# Minibinder variants against a UPF0033 domain-containing protein

The target is a UPF0033 domain-containing protein from Gammaproteobacteria.

Target sequence: MAMLFVFENVYPIVRKFMTKVAQIVDACGLQCPMPLLKMKQALHNISVGEVVELLATDAGSQKDVAAFAKLSGHDLLVSSEEEGVYRYRLRRTH

Starting binder sequence: MEIETKLVKVGDDLYKVTIVKVDNPKREEYDLWIKNLTKGEPGILIEAWKKNGKWVVAVGLGDEEKSKASKEQKELALKIAEKVLN

The two are predicted to dock like this:
């Protein structure tokens, strides 16, 4: 009994470290401010310490996401662009 | 998702405010995206909810103490929320 409980607690923790993204938000084709709003909603649905990945095609999302991370105190871990698709990863801090 | 947009003037600045009602069973809550059209600064996202009949705002997921917004930004956010939600 006790060993199974401890074993199950360890597995969820290890799995969380190996899974960097808890939720992916595909906001491609949407214009400002929709990518940001969808990402913010997704942050409410994950636990502190977990990461949301946002995909967007609106270039205006770069400034909006950066400003949001700065003002909210959430961690902007990834901000990159490839072939017109912007990728952001934000870690929920609180 | 129900989205509403309003234009609001505060002092000499014109703001575009995008309003989204948040599905929160515990309180009446909105997300406001506030874009200063006069200055062209990046828009800010705030949360606004009603507490004891008055609007309260936070920049960040409802945790005002973790917000990096200046006192001036928080005061502006509250003023705009009161203008667009009342």
């Amino acid at each position: 009994m006790a060993m199974l409980f401890v074993f199950e607690n360890v597995y969820p923790i290890v799995r969380k470290f190996m899974t960097k993204v808890a939720q992916i938000v595909d906001a491609c084709g949407l214009q400002c401010p929709m990518p940001l709003l969808k990402m913010k909603q997704a942050l409410h649905n994950i636990s502190v310490g977990e990461v949301v990945e946002l995909l967007a095609t609106d270039a205006g999302s770069q400034k909006d996401v950066a400003a949001f991370a700065k003002l909210s105190g959430h961690d902007l871990l990834v901000s990159s662009e490839e072939e017109g698709v912007y990728r952001y990863r934000l870690r929920r801090t609180h | 998702m129900e989205i509403e947009t309003k234009l609001v003037k505060v002092g000499d600045d014109l703001y575009k405010v995008t309003i989204v009602k948040v599905d929160n069973p515990k309180r009446e809550e909105y997300d406001l995206w506030i874009k200063n059209l006069t200055k062209g600064e990046p828009g800010i996202l705030i949360e606004a909810w009603k507490k004891n009949g008055k609007w309260v705002v936070a920049v960040g997921l409802g945790d005002e103490e973790k917000s990096k917004a200046s006192k001036e930004q928080k005061e502006l956010a509250l003023k705009i929320a009161e203008k667009v939600l009342n």

Every structure and binding outcome here is a computed prediction, with no measurement behind it.

## V20->W and P42->A

Problem: Binder V20 touches target L37, and binder P42 touches target K63. What do a larger W20 and a smaller A42 do?

Solution: Computed binding is essentially unchanged, so the start remains the parent sequence, on which the next variant is built. W20 reaches target M34 as well as L37, and A42 still meets target K63. Extra contact need not improve a design.

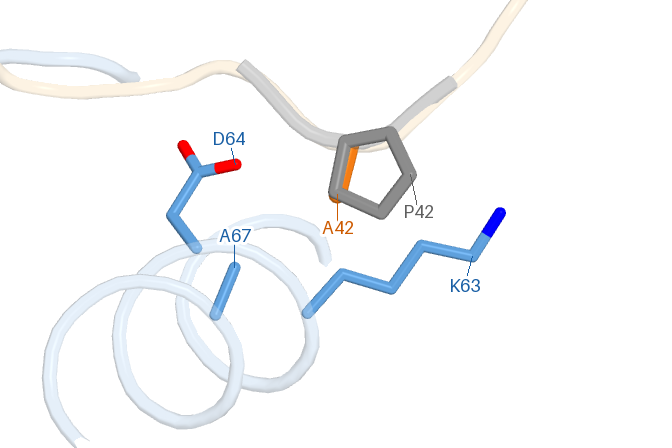
P42->A is shown near target K63, D64 and A67, with the old side chain gray, the new one orange and target residues blue. Dashes in these pictures mark polar contacts in a single prediction; the discussion ignores those that don't recur across predictions.

## L45->G and Q73->R

Problem: Strand residue L45 nestles against target L36, K40 and F68, while helical Q73 grazes target L71. How do glycine and arginine fare in their places?

Solution: The predicted effect is strongly negative. No reliable bound arrangement emerges. Removing the leucine probably leaves a hydrophobic gap, although R73 may contribute.

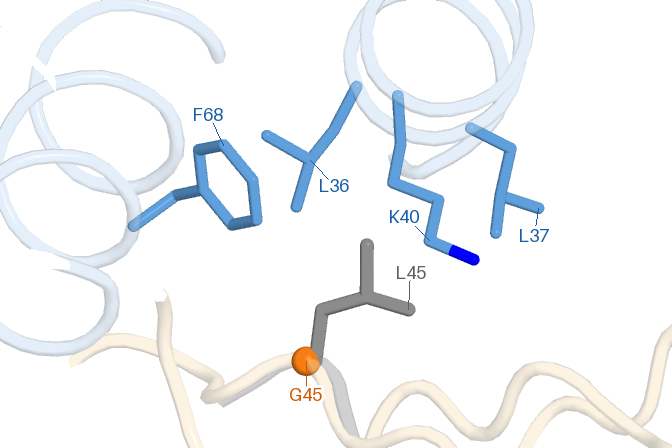
L45->G is overlaid on the parent's pose beside target L36, L37, K40 and F68.

## W33->M and E47->Y

Problem: W33 contacts target C32, P33 and D64, and E47 forms a salt bridge with target K40. What if these strand residues become methionine and tyrosine?

Solution: Computed binding goes down sharply. The binder cannot be placed with confidence, perhaps because it loses a broad ring, a negative charge, or both.

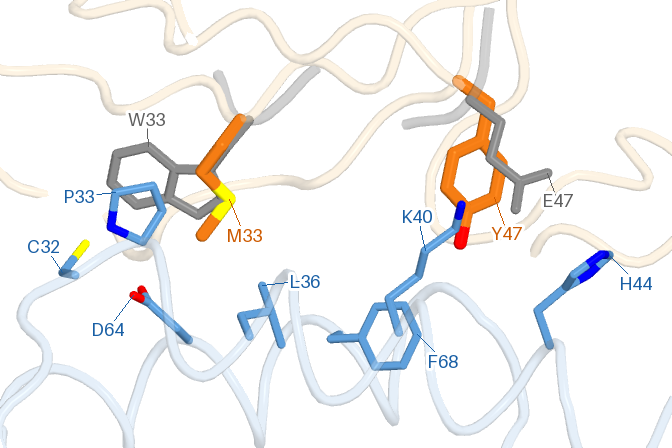
W33->M and E47->Y appear with target C32, P33, K40 and D64.

## I3->Y and T18->V

Problem: Loop residue I3 rests on target M34, and strand residue T18 on target P33. How do Y3 and V18 compare?

Solution: This variant outperforms in silico and becomes the parent sequence. Both contacts persist, and binder M1 gains target L37, K38 and Q41, while binder P42 leaves target K63. An aromatic ring may suit methionine, and nonpolar valine may suit proline, but their effects cannot be separated.

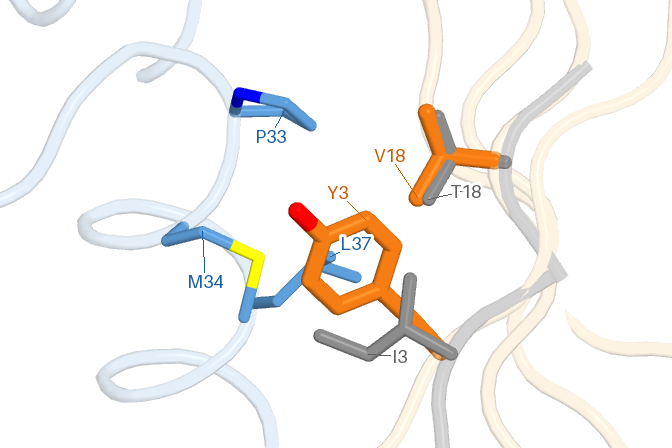
T18->V and I3->Y are drawn with target P33, M34 and L37.

## M1->H and D31->L

Problem: Terminal M1 lies across target M34, L37, K38 and Q41, and strand residue D31 pairs its charge with target K40. What follows from H1 and L31?

Solution: The pair is expected to reduce affinity greatly. H1 keeps only target M34, and L31 meets target L37 instead of K40. The lost salt bridge and reduced packing are both plausible causes.

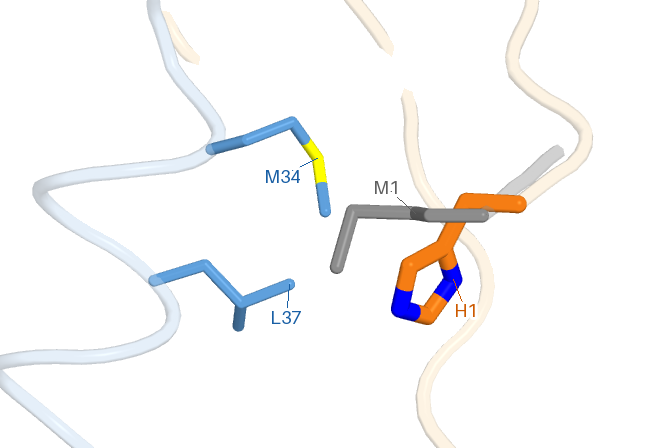
M1->H appears near target M34 and L37, with the old binder overlaid on the new pose.

## E47->Y and S67->I

Problem: E47 makes its salt bridge to target K40, and loop residue S67 brushes target L71. What happens with tyrosine and isoleucine there?

Solution: The variant underperforms badly in silico, with no dependable pose. Both variants carrying Y47 so far fare alike, which suggests that the acid matters, though neither isolates it.

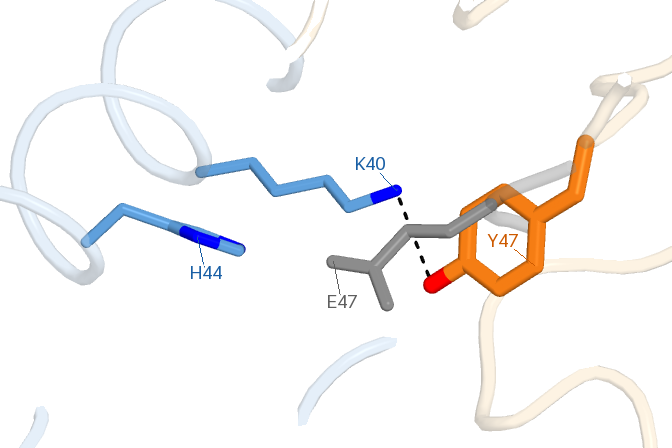
E47->Y is shown beside target K40 and H44.

## I44->L and K66->S

Problem: I44, on a strand, touches target L71, and K66, in a loop, touches target H94. Do leucine and serine make a difference?

Solution: The predicted effect is neutral, and the parent sequence stays. Both new residues merely skim their partners, so loosening these contacts appears tolerable.

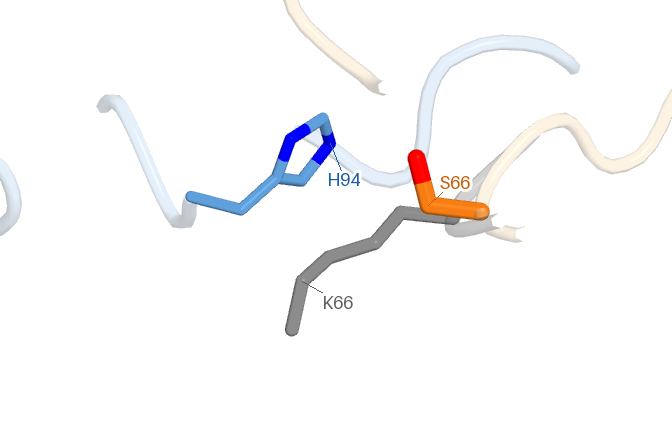
K66->S is drawn with target H94.

## I44->T and S67->A

Problem: I44 leans on target L71, which binder S67 only just reaches. What do T44 and A67 bring?

Solution: Computed binding goes down. Neither new residue holds a steady contact, and the binder shifts, its W33 losing target C32 and D64. Polar threonine may support the pose less well than isoleucine or leucine, though A67 could also matter.

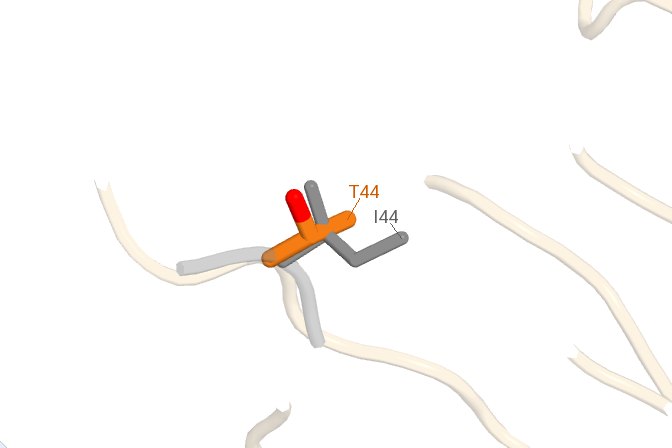
I44->T is shown with the old binder overlaid on the new pose and no target residue near enough to draw.

## K66->Y and K68->Y

Problem: K66 meets target H94, while K68 touches target L71 and G73 and shares a backbone hydrogen bond with that leucine. What if both loop lysines become tyrosine?

Solution: The predicted effect is positive, making this the parent sequence. Y66 keeps target H94, while Y68 adds target S72 but loses the hydrogen bond. The backbone of binder G60 now bonds to target H74. Aromatic packing may explain the gain, through either ring or both.

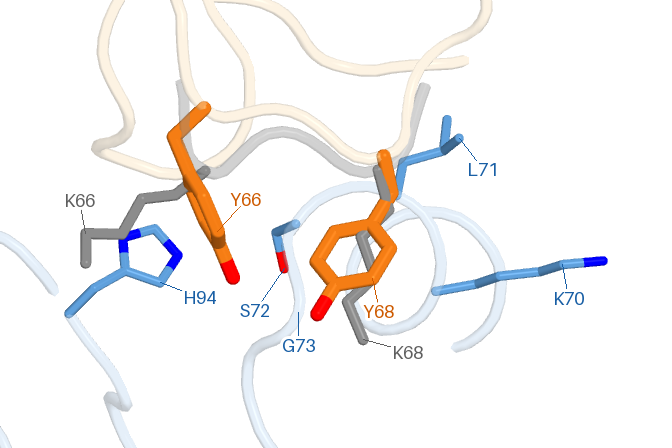
K68->Y and K66->Y appear with target K70, L71, S72, G73 and H94.

## Y3->L and G60->E

Problem: Y3 sits against target M34, and the loop backbone at G60 hydrogen-bonds to target H74 and H94. How do L3 and E60 perform?

Solution: Computed binding goes down steeply. L3 retains target M34, while E60 trades the backbone bonds for contact with target K40, H44 and F68, including a hydrogen bond to H44. The loop may need glycine's small size, though losing the Y3 ring may also cost.

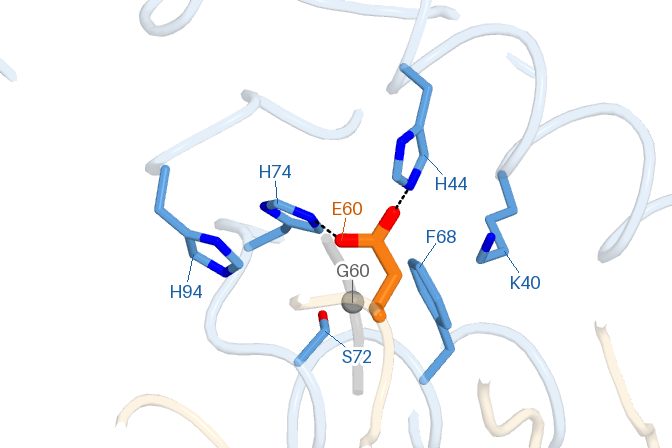
G60->E is shown among target K40, H44, F68, H74 and H94.

## D31->S and L61->I

Problem: D31 forms a salt bridge with target K40, and loop residue L61 lies against target K40, L43, H44 and R92. What is the effect of serine and isoleucine?

Solution: A large reduction in affinity is expected. I61 keeps the same partners, but S31 only grazes target L37, and binder G60 loses its backbone bonds. As with L31, the missing charge is a likely cause, although I61 might also disturb its loop.

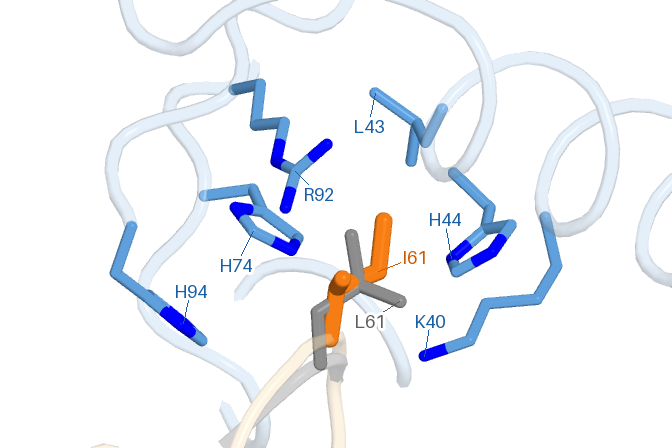
L61->I is drawn with target K40, L43, H44 and R92.

## L45->I and E47->Y

Problem: L45 contacts target L36, L37, K40 and F68, and E47 pairs with that same lysine. How does the strand fare with I45 and Y47?

Solution: This variant underperforms by a wide margin in silico. I45 preserves leucine's partners, and Y47 touches target K40 without a salt bridge. That again points to the charge, without clearing I45.

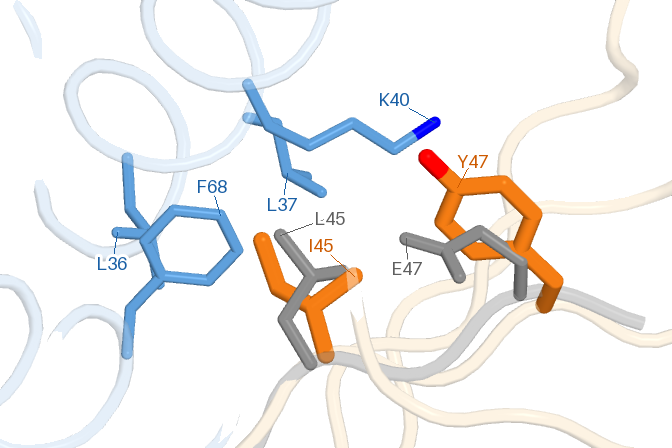
L45->I and E47->Y appear beside target L36, L37, K40 and F68.

## W33->S and Q73->W

Problem: W33 covers target P33 and hydrogen-bonds to target D64, while Q73 skims target L71. What results from S33 and W73?

Solution: The predicted effect is heavily negative. S33 touches only target P33, and W73 finds no lasting partner. Serine is probably too short to span the patch that tryptophan covers.

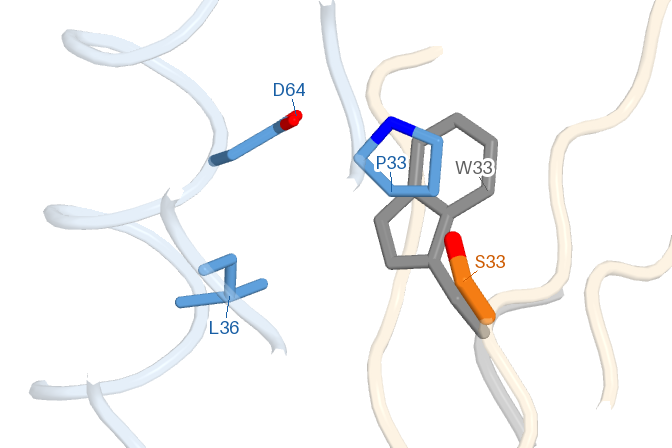
W33->S is shown with target P33, L36 and D64.

## V20->M and Y68->K

Problem: V20 touches target L37, and Y68 lies along target L71, S72 and G73. What do M20 and a restored K68 do?

Solution: Computed binding goes down. M20 keeps target L37, which binder M1 loses, and K68 regains its backbone bond to target L71. Binder G60 also loses its bond to target H74. These contacts do not show which change is responsible.

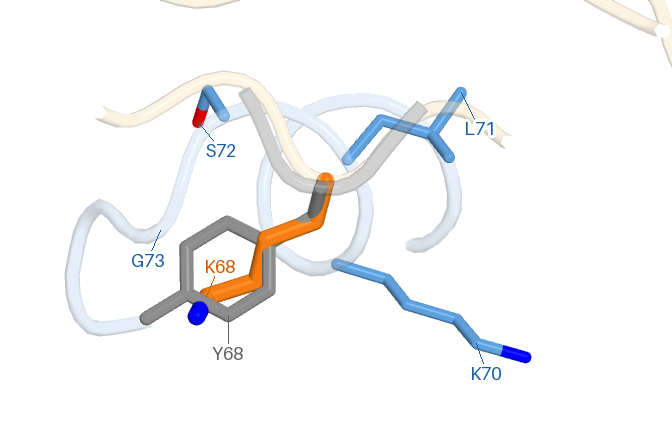
Y68->K is drawn beside target K70, L71, S72 and G73.

## E47->L and L61->K

Problem: E47 pairs with target K40, and L61 contacts target K40, L43, H44 and R92. What if the first becomes leucine and the second lysine?

Solution: The changes are expected to reduce affinity severely. L47 has no stable contact, and K61 moves to target S72 and H94, with a backbone bond to target L71. Removing an acid and adding a base likely suits this positively charged patch poorly.

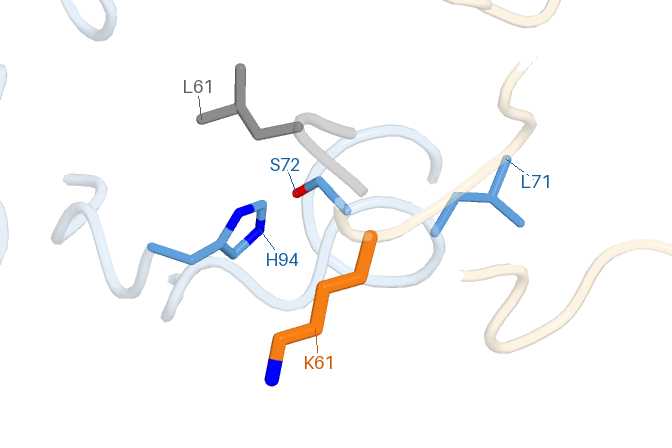
L61->K appears with target L71, S72 and H94, the old binder overlaid on the new pose.

## I46->F and Y68->K

Problem: Strand residue I46 has no consistent target contact, and Y68 touches target L71, S72 and G73. How do F46 and K68 fare together?

Solution: The variant outperforms the parent sequence in silico, and both changes are kept. K68 recovers its backbone bond to target L71, and binder E47 gains a hydrogen bond to target H44, while binder G60 loses its bonds. F46 has no steady target contact either, so it may act indirectly through the binder's own packing. The contacts leave the cause open.

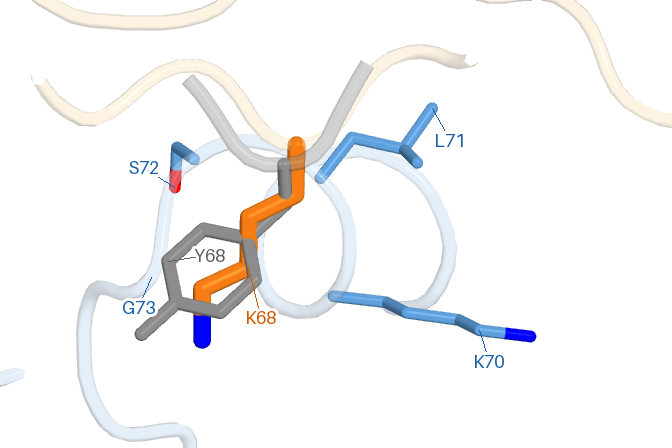
Y68->K is shown near target K70, L71, S72 and G73.

## What this target wants from a binder

The best design carries I3->Y, T18->V, I46->F and K66->Y. It far outperforms the start in silico, and its interface is confidently predicted.

Final sequence: MEYETKLVKVGDDLYKVVIVKVDNPKREEYDLWIKNLTKGEPGILFEAWKKNGKWVVAVGLGDEEYSKASKEQKELALKIAEKVLN

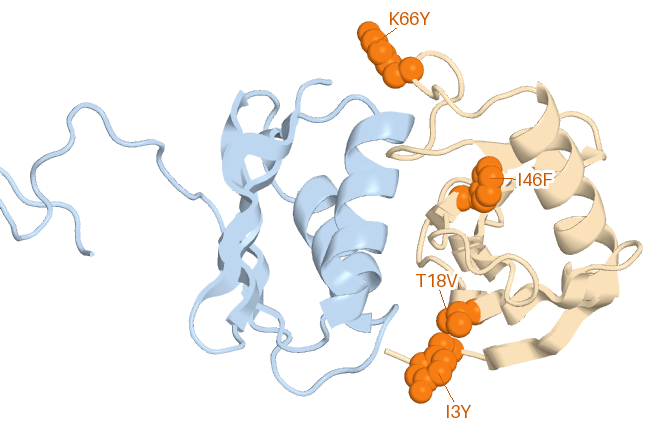
The whole final complex shows the target in pale blue and the binder in pale orange, with side chains that differ from the start as orange spheres.

The predictions favor acids at binder positions 31 and 47, both paired with target K40. Around them, they favor hydrophobic side chains: L45 against target L36, L37 and F68, L61 against target L43 and H44, and W33 over target P33, with a hydrogen bond to target D64.

Toward the edges, the favored design places M1 along target L37, K38 and Q41, Y3 on target M34, V18 on target P33 and Y66 on target H94. Binder position 44 appears to accept isoleucine or leucine beside target L71, while position 68 shows no settled preference between lysine and tyrosine.

The predictions argue against removing either acid, shrinking W33 or L45, making position 44 polar, or putting a charge at 60 or 61 as E60 and K61 do. Because every variant pairs two changes, each of these single-position preferences remains an inference.